# An antibody Fv against an unannotated Actinomycetes protein

The target is an unannotated protein from an Actinomycetes bacterium: MAIIKSVLPIIQERIAKLSEVPQMVKFLFGETIEIDSESKAKISDDVSKDVLRKSLAALAPLTVWSHDSIDAALRTVLIDEMGLKPRIAFGAVRIAVTGSHISPPLFESMELLGKDRALTRIKNAI

The starting Fv, numbered sequentially along each chain: VH: DVQLQESGPGLVKPSQSLSLTCSVTGYSITNGALWNWIRQFPGNKLEWMGYISHAGYTDYNPSLKNRVSITRDTSKNQFFLKLNSVTAEDTARYYCTRDSKGLDYWGQGTLVTVSA VL: DIVMTQSQKFMSTSVGDRVSITCKASQNIVKYVAWYQQKPGQSPKLLIYSASTRHTGVPDRFTGSGSGTDFTLTINNMKSEDLADYFCQQDLMSPLTFGAGTKLELK

Backbone model:
Amino acid sequence: MAIIKSVLPIIQERIAKLSEVPQMVKFLFGETIEIDSESKAKISDDVSKDVLRKSLAALAPLTVWSHDSIDAALRTVLIDEMGLKPRIAFGAVRIAVTGSHISPPLFESMELLGKDRALTRIKNAI
Amino acid sequence: DVQLQESGPGLVKPSQSLSLTCSVTGYSITNGALWNWIRQFPGNKLEWMGYISHAGYTDYNPSLKNRVSITRDTSKNQFFLKLNSVTAEDTARYYCTRDSKGLDYWGQGTLVTVSA
Amino acid sequence: DIVMTQSQKFMSTSVGDRVSITCKASQNIVKYVAWYQQKPGQSPKLLIYSASTRHTGVPDRFTGSGSGTDFTLTINNMKSEDLADYFCQQDLMSPLTFGAGTKLELK
Repeated sequence: MAIIKSVLPIIQERIAKLSEVPQMVKFLFGETIEIDSESKAKISDDVSKDVLRKSLAALAPLTVWSHDSIDAALRTVLIDEMGLKPRIAFGAVRIAVTGSHISPPLFESMELLGKDRALTRIKNAI
Repeated sequence: DVQLQESGPGLVKPSQSLSLTCSVTGYSITNGALWNWIRQFPGNKLEWMGYISHAGYTDYNPSLKNRVSITRDTSKNQFFLKLNSVTAEDTARYYCTRDSKGLDYWGQGTLVTVSA
Repeated sequence: DIVMTQSQKFMSTSVGDRVSITCKASQNIVKYVAWYQQKPGQSPKLLIYSASTRHTGVPDRFTGSGSGTDFTLTINNMKSEDLADYFCQQDLMSPLTFGAGTKLELK
């Protein structure tokens, strides 16, 4: 219940019916995540694996776990240093963390999910 | 229906700055996507100049040596190109484009000639 | 920078033909290539993205294939309205780069 109240503000513009809410936020309720087969194929290449490894390394030392600090850390390593287009870089992280290519706003979702679960899911997708 | 339209001066003197506006209708530039400037030289070569993202982040082609800046006015749903210290080699047709899964919407392009 | 090479600047073809336009990337870009069509006096139009996905409204005679460094745009049953310049573009990383283009001409 408390998690749903926290997530509603960030997904309200993306849903057409209340029946869509459980599927949209399902990833918040478990320790682990099931990645659908289409999404799993999308992150099996060497570029996606490198994205996940570098994301893990950039996020692990963060002492403040907020959407702003997550955004800055990932942008520095994936956009500024690797030069990747944002959609490609953040797409791989989104699949690892939420299990799907479509999700609520990524950095807010990672903030709500918590550092330990986010990092564990990124590691497990490598 | 998403539409992009370039506007600005068609003639610019060497050493001055080129300034262009892209007006976007049918989609908010803060809703998503990357908002790009691309130019096409005589002989048809295409060059990506840079973008401003829906969140306001920019990225530029290093070949422009920091002469380029891209800004926006979200209240008017517009984004802008400024290219400093132009030469005749900057003569091209300038396009604004939306990048979603590819460059899916393009303006008509505006010809900019750099000449004394 | 990733260099996109279209080795054929011009290709002669006839209505009804199957035409294949190639593009080679200077490094592995996975599937992140897009193809554009440009007719005289017009802006480029997106045909294919992610190597093989057809953009909305593009006729199914246009197909894209390839991965890694070698990519192909194929036009089956070529029509007179398909006479144009065709550009590939790598869509993986900055700076985004285009091939020099391939112009289709009638024999």

All structures here are predicted, and each effect on binding reflects how a model scores the interface, not a measurement.

## The heavy and light loops around target Arg87 and Ile88

Trial 1 combines heavy G32E, heavy K101D and light P95T, and is superior to the start by the score. Heavy Glu32 forms salt bridges with target Arg14 and Arg94, where glycine had no steady contact. Heavy Asp101 pairs with target Arg87, which the like-charged lysine only grazed. Light 95 stays out of contact, so charge matching is the likely explanation, though no mutation is isolated. This design becomes the template, the best so far, on which the next mutations are made.

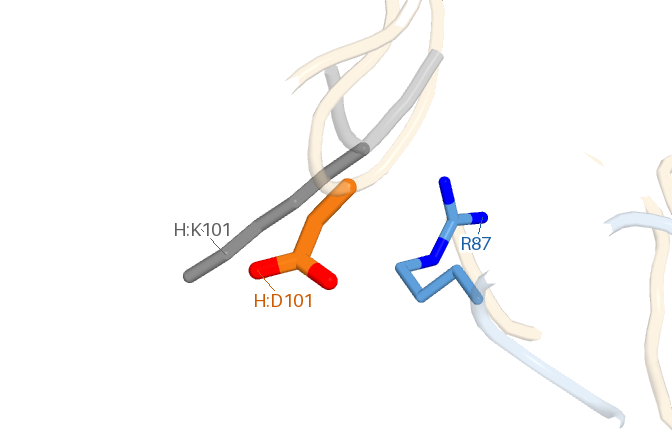
Heavy K101D beside target Arg87, with the old side chain gray, the new one orange and the target blue. The close-ups each come from a single predicted structure, whose polar contacts are dashed; the discussion ignores those that don't recur across predictions.

Trial 2, heavy D101S with light L92Y and M93P, is far inferior by the score. The model cannot place the Fv reliably, leaving only the old contacts to interpret. Serine removes the charge facing target Arg87, while tyrosine and proline may distort the loop where light Leu92 hydrogen-bonds to the backbone of target Lys85.

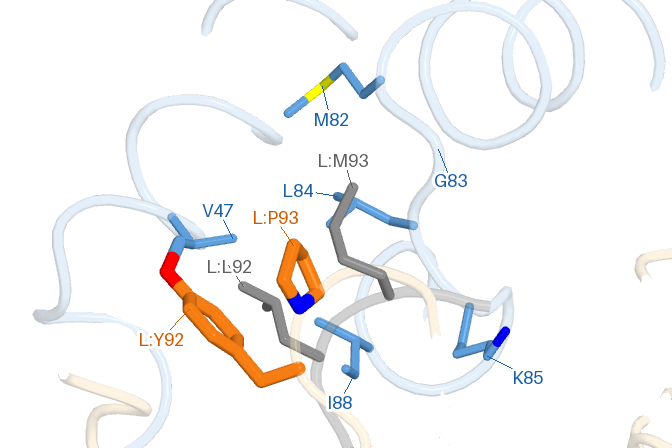
Light L92Y and M93P near target Gly83, Leu84, Lys85 and Ile88.

In trial 3, heavy D101E and light V30I score about level with the template, which stays. Light Ile30 covers target Asp45 and Val47 as valine did. The longer heavy Glu101 only brushes target Arg87, so that salt bridge may be dispensable.

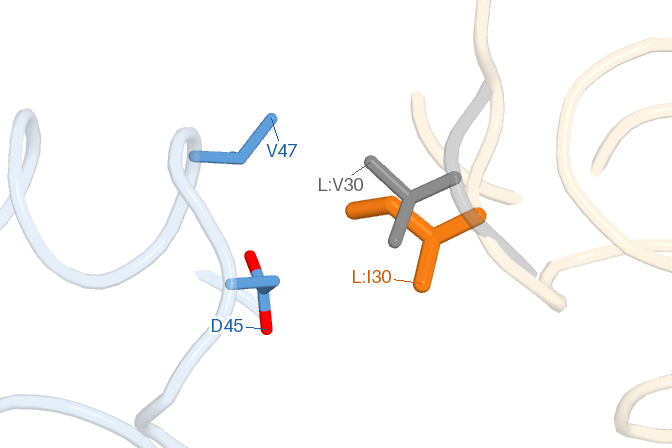
Light V30I beside target Asp45 and Val47.

Trial 4 brings heavy A33V and S53D with light V30N and Y32I, and proves superior by the score. Light Asn30 gives up valine's contact with target Val47 but hydrogen-bonds to Asp45, plausibly a better match for a carboxylate. Light Ile32 rests on target Ile88 as tyrosine did. Heavy Asp53 just reaches target Arg75, heavy Val33 makes no steady contact, and heavy Tyr57 loses its hydrogen bond to target Asp71. All four mutations enter the template.

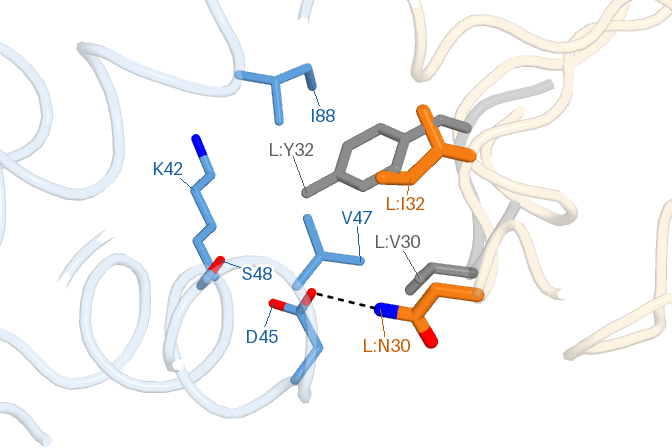
Light V30N and Y32I near target Asp45, Val47 and Ile88.

Heavy E32F and L34E make trial 5 inferior by the score. Heavy Glu34 keeps leucine's contact with target Pro86, adding a salt bridge to Lys85 and a hydrogen bond to the Arg87 backbone. Heavy Phe32 lies against target Arg87, Phe90 and Arg94, but the salt bridges to Arg14 and Arg94 are gone, which may outweigh the gains.

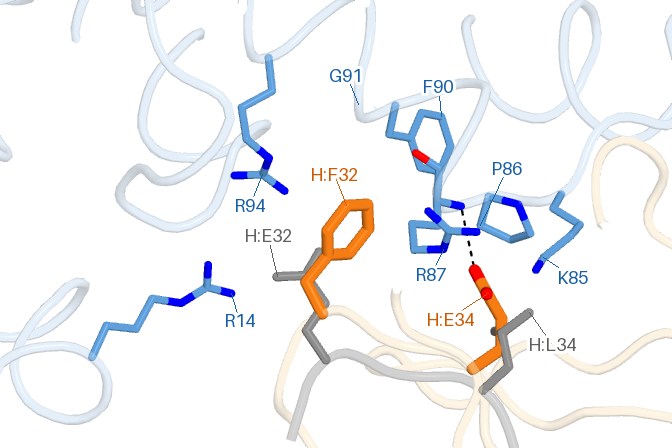
Heavy E32F and L34E among target Arg14, Lys85, Arg87 and Arg94.

## The target's Gly83 to Pro86 stretch and its flanks

Trial 6 carries heavy E32Q, Y57L and S100K plus light L92Y, and is far inferior by the score. No dependable binding geometry emerges. Glutamine removes the charge facing target Arg14 and Arg94, lysine may repel Arg87, and leucine replaces the ring against Arg75. Light Tyr92 may also be too bulky for leucine's place by target Val47 and Leu84.

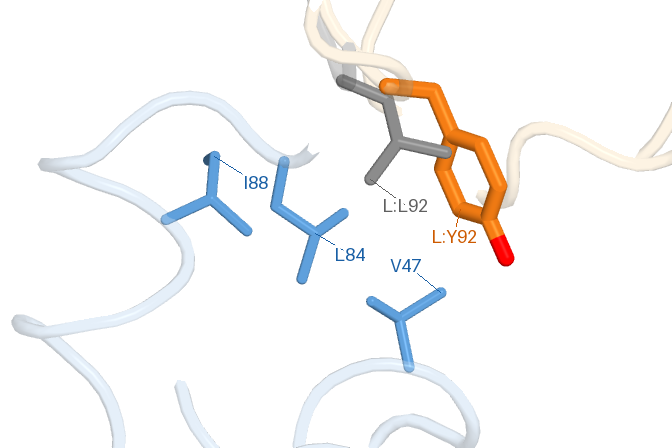
Light L92Y, laid onto the template's pose, near target Val47, Leu84 and Ile88.

With light I32V and S94Y, trial 7 is far inferior by the score. Light Val32 still meets target Ile88. Light Tyr94 keeps the main-chain bond to target Gly83 but loses serine's additional hydrogen bond there. It also reaches target Pro86, possibly displacing heavy Tyr51, which loses that contact. Farther off, heavy Glu32 parts from target Arg94.

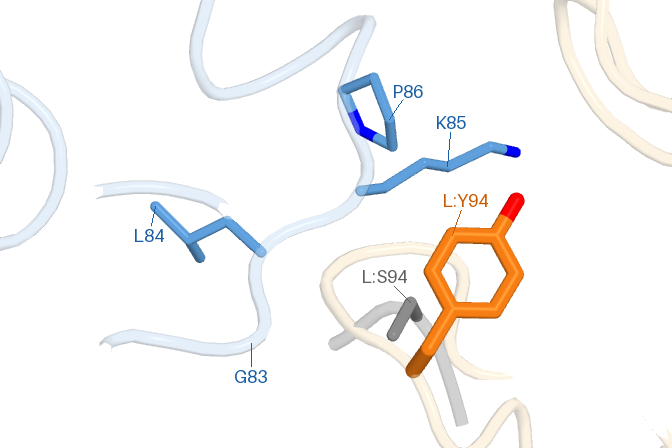
Light S94Y along target Gly83, Leu84, Lys85 and Pro86.

Trial 8 joins heavy Y51R and D99F to light L92D and S94N; by the score it is far inferior. The predicted placement is too uncertain to read. Plausible costs include losing heavy Asp99's salt bridge to target Lys85 and putting an acid where light Leu92 met target Val47 and Leu84.

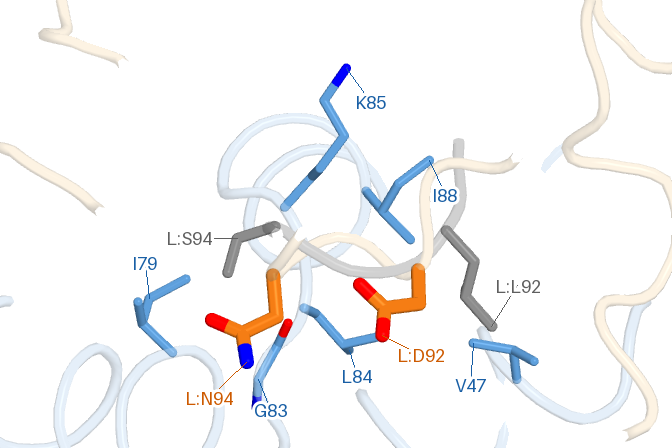
Light S94N and L92D, laid onto the template's pose, near target Val47, Gly83 and Leu84.

In trial 9, heavy D53E, D99E and S100T with light D91Q are inferior by the score. Heavy Glu53 gains a salt bridge to target Arg75, while heavy Glu99 and Thr100 retain the bonds to target Lys85 and Arg87. Light Gln91, however, only skims target Lys85, which aspartate held in a salt bridge. That is the likeliest cost.

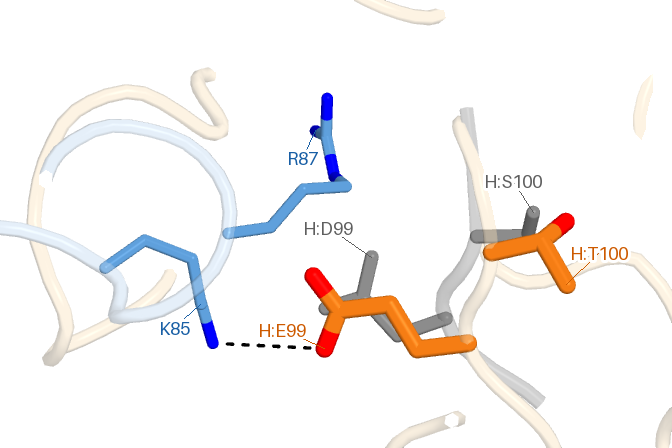
Heavy D99E and S100T beside target Lys85 and Arg87.

Trial 10 pairs the reversion heavy E32G with light N30Y and I32F, and comes out inferior by the score. Both new rings lean on target Val47, and phenylalanine keeps the Ile88 contact. This packing apparently cannot replace the lost salt bridges to target Arg14 and Arg94 and the hydrogen bond to Asp45.

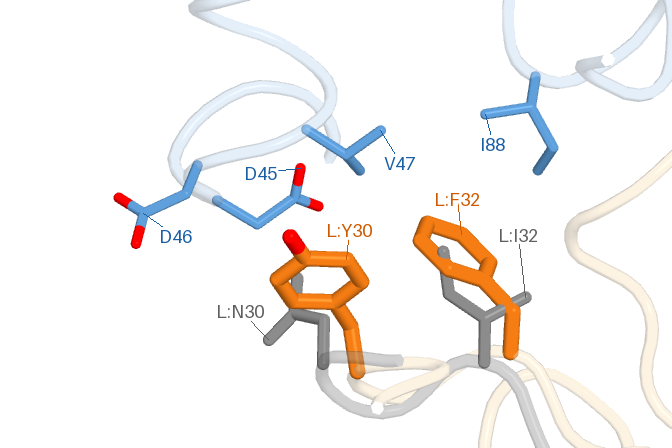
Light I32F and N30Y near target Asp45, Val47 and Ile88.

## Heavy CDR2 and target Arg75, Ile79 and Pro86

Trial 11, heavy D59Y with light V33L, is superior by the score. Heavy Asp59 had no steady partner, whereas tyrosine lies against target Ile79, probably a useful extension of the nonpolar interface. Light 33 remains out of contact, though an indirect effect is possible, and light Ser94 gains a hydrogen bond to the backbone of target Leu84. Both mutations join the template.

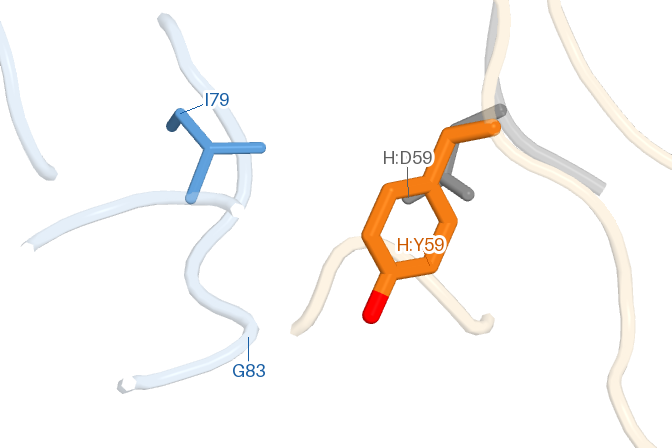
Heavy D59Y beside target Ile79 and Gly83.

Heavy Y51D with light D91N and S94N leaves trial 12 far inferior by the score. Target Pro86 loses its packing against heavy 51 and Leu34. Light Asn91 offers target Lys85 a hydrogen bond in place of salt bridges to Lys85 and Arg87. Light Asn94 reaches the backbone of target Ile79, evidently without compensating.

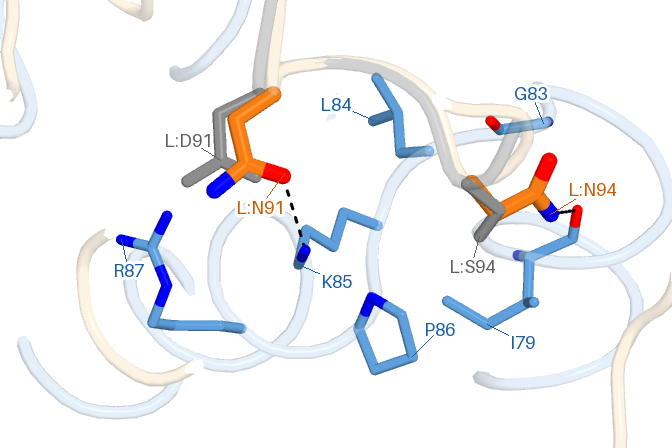
Light S94N and D91N near target Ile79, Gly83, Lys85 and Arg87.

Trial 13 makes heavy Y51T and Y59W, and is inferior by the score. Heavy Thr51 no longer reaches target Pro86, and heavy Trp59 sits on that proline instead of target Ile79. One large ring seems a poor substitute for tyrosines covering both sites.

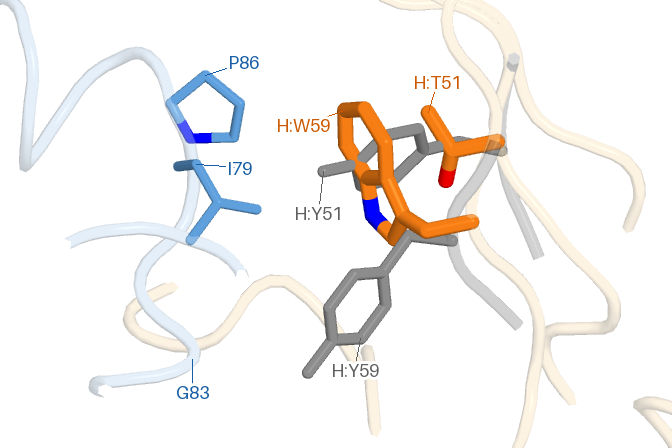
Heavy Y59W and Y51T near target Ile79 and Pro86.

In trial 14, heavy D53R and Y59R with light L96V give a design inferior by the score. Heavy Asp53 forms a salt bridge with target Arg75 in this template; arginine, presumably repelled, lies against target Pro86 instead. Heavy Arg59 trades packing on target Ile79 for a hydrogen bond to its backbone, and the shorter light Val96 scarcely reaches target Lys85.

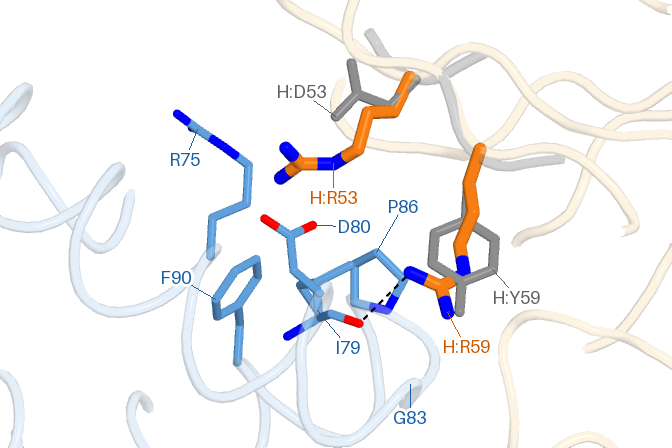
Heavy Y59R and D53R near target Arg75, Ile79 and Pro86.

## Light CDR3 along target Leu84 and Lys85

Trial 15 introduces light L92G, S94V and L96E, and is inferior by the score. The main-chain bonds survive, and light Glu96 adds a salt bridge to target Lys85. But glycine cannot cover target Leu84, valine lacks the hydroxyl to bond with that residue's backbone, and heavy Tyr51 leaves target Pro86. The added polar contacts apparently do not repay these losses.

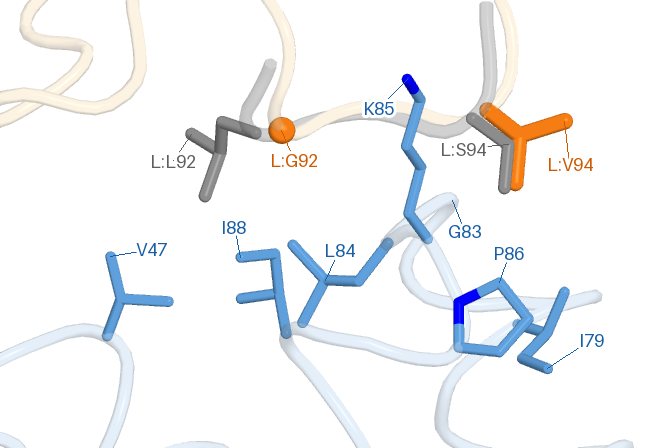
Light S94V and L92G along target Gly83, Leu84 and Lys85.

Heavy S100T and light L92N, in trial 16, are inferior by the score. Both positions keep their backbone hydrogen bonds, but light Asn92 loses leucine's contact with target Leu84. This suggests that the nonpolar side chain matters, although a cost from threonine cannot be excluded.

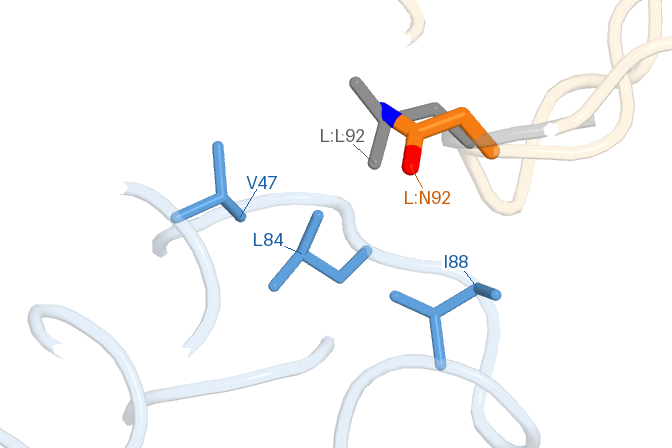
Light L92N near target Val47, Leu84 and Ile88.

Trial 17 combines heavy Y51K and Y57D with light L92D and M93L, and is far inferior by the score. The model settles on no trustworthy arrangement. Charges replace the side chains that lay against target Pro86, Arg75 and Leu84, a likely cost, though the mutations cannot be separated.

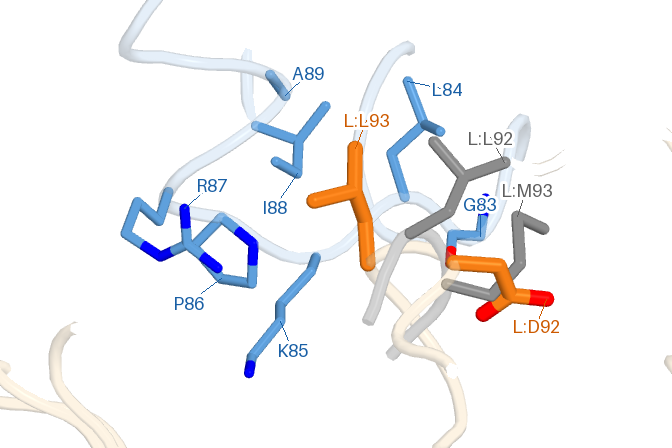
Light M93L and L92D, laid onto the template's pose, near target Gly83, Leu84 and Lys85.

## The whole interface

The best design comes from trial 11 and is far superior to the start by the score, with a confidently predicted interface. It carries heavy G32E, A33V, S53D, D59Y and K101D, and light V30N, Y32I, V33L and P95T.

Its sequence: VH: DVQLQESGPGLVKPSQSLSLTCSVTGYSITNEVLWNWIRQFPGNKLEWMGYIDHAGYTYYNPSLKNRVSITRDTSKNQFFLKLNSVTAEDTARYYCTRDSDGLDYWGQGTLVTVSA VL: DIVMTQSQKFMSTSVGDRVSITCKASQNINKILAWYQQKPGQSPKLLIYSASTRHTGVPDRFTGSGSGTDFTLTINNMKSEDLADYFCQQDLMSTLTFGAGTKLELK

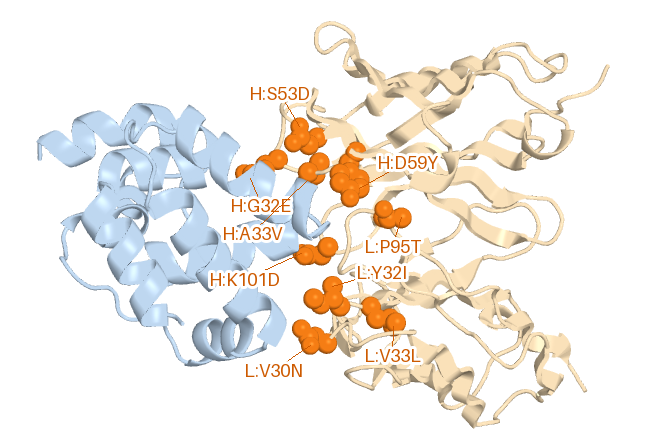
The final complex, with the target pale blue, the binder pale orange and side chains that differ from the start as orange spheres.

Because mutations came in groups, preferences at single positions are inferences. The predictions favor acids facing the target's basic residues: heavy Glu32 for Arg14 and Arg94, heavy Asp53 for Arg75, and heavy Asp99, heavy Asp101 and light Asp91 around Lys85 and Arg87. They also favor covering its nonpolar patches, with heavy Leu34 and Tyr51 on target Pro86, heavy Tyr59 on target Ile79 and light Ile32 on target Ile88. Light Asn30 suits target Asp45.

Light CDR3 pairs with the backbone of target Gly83 and Lys85, and fares best with leucine at 92 and a small serine at 94. The predictions argue against replacing either of these or heavy Tyr51, and against removing the acids at heavy 32 and light 91. Every variant that does so is inferior by the score, even when it gains contacts elsewhere.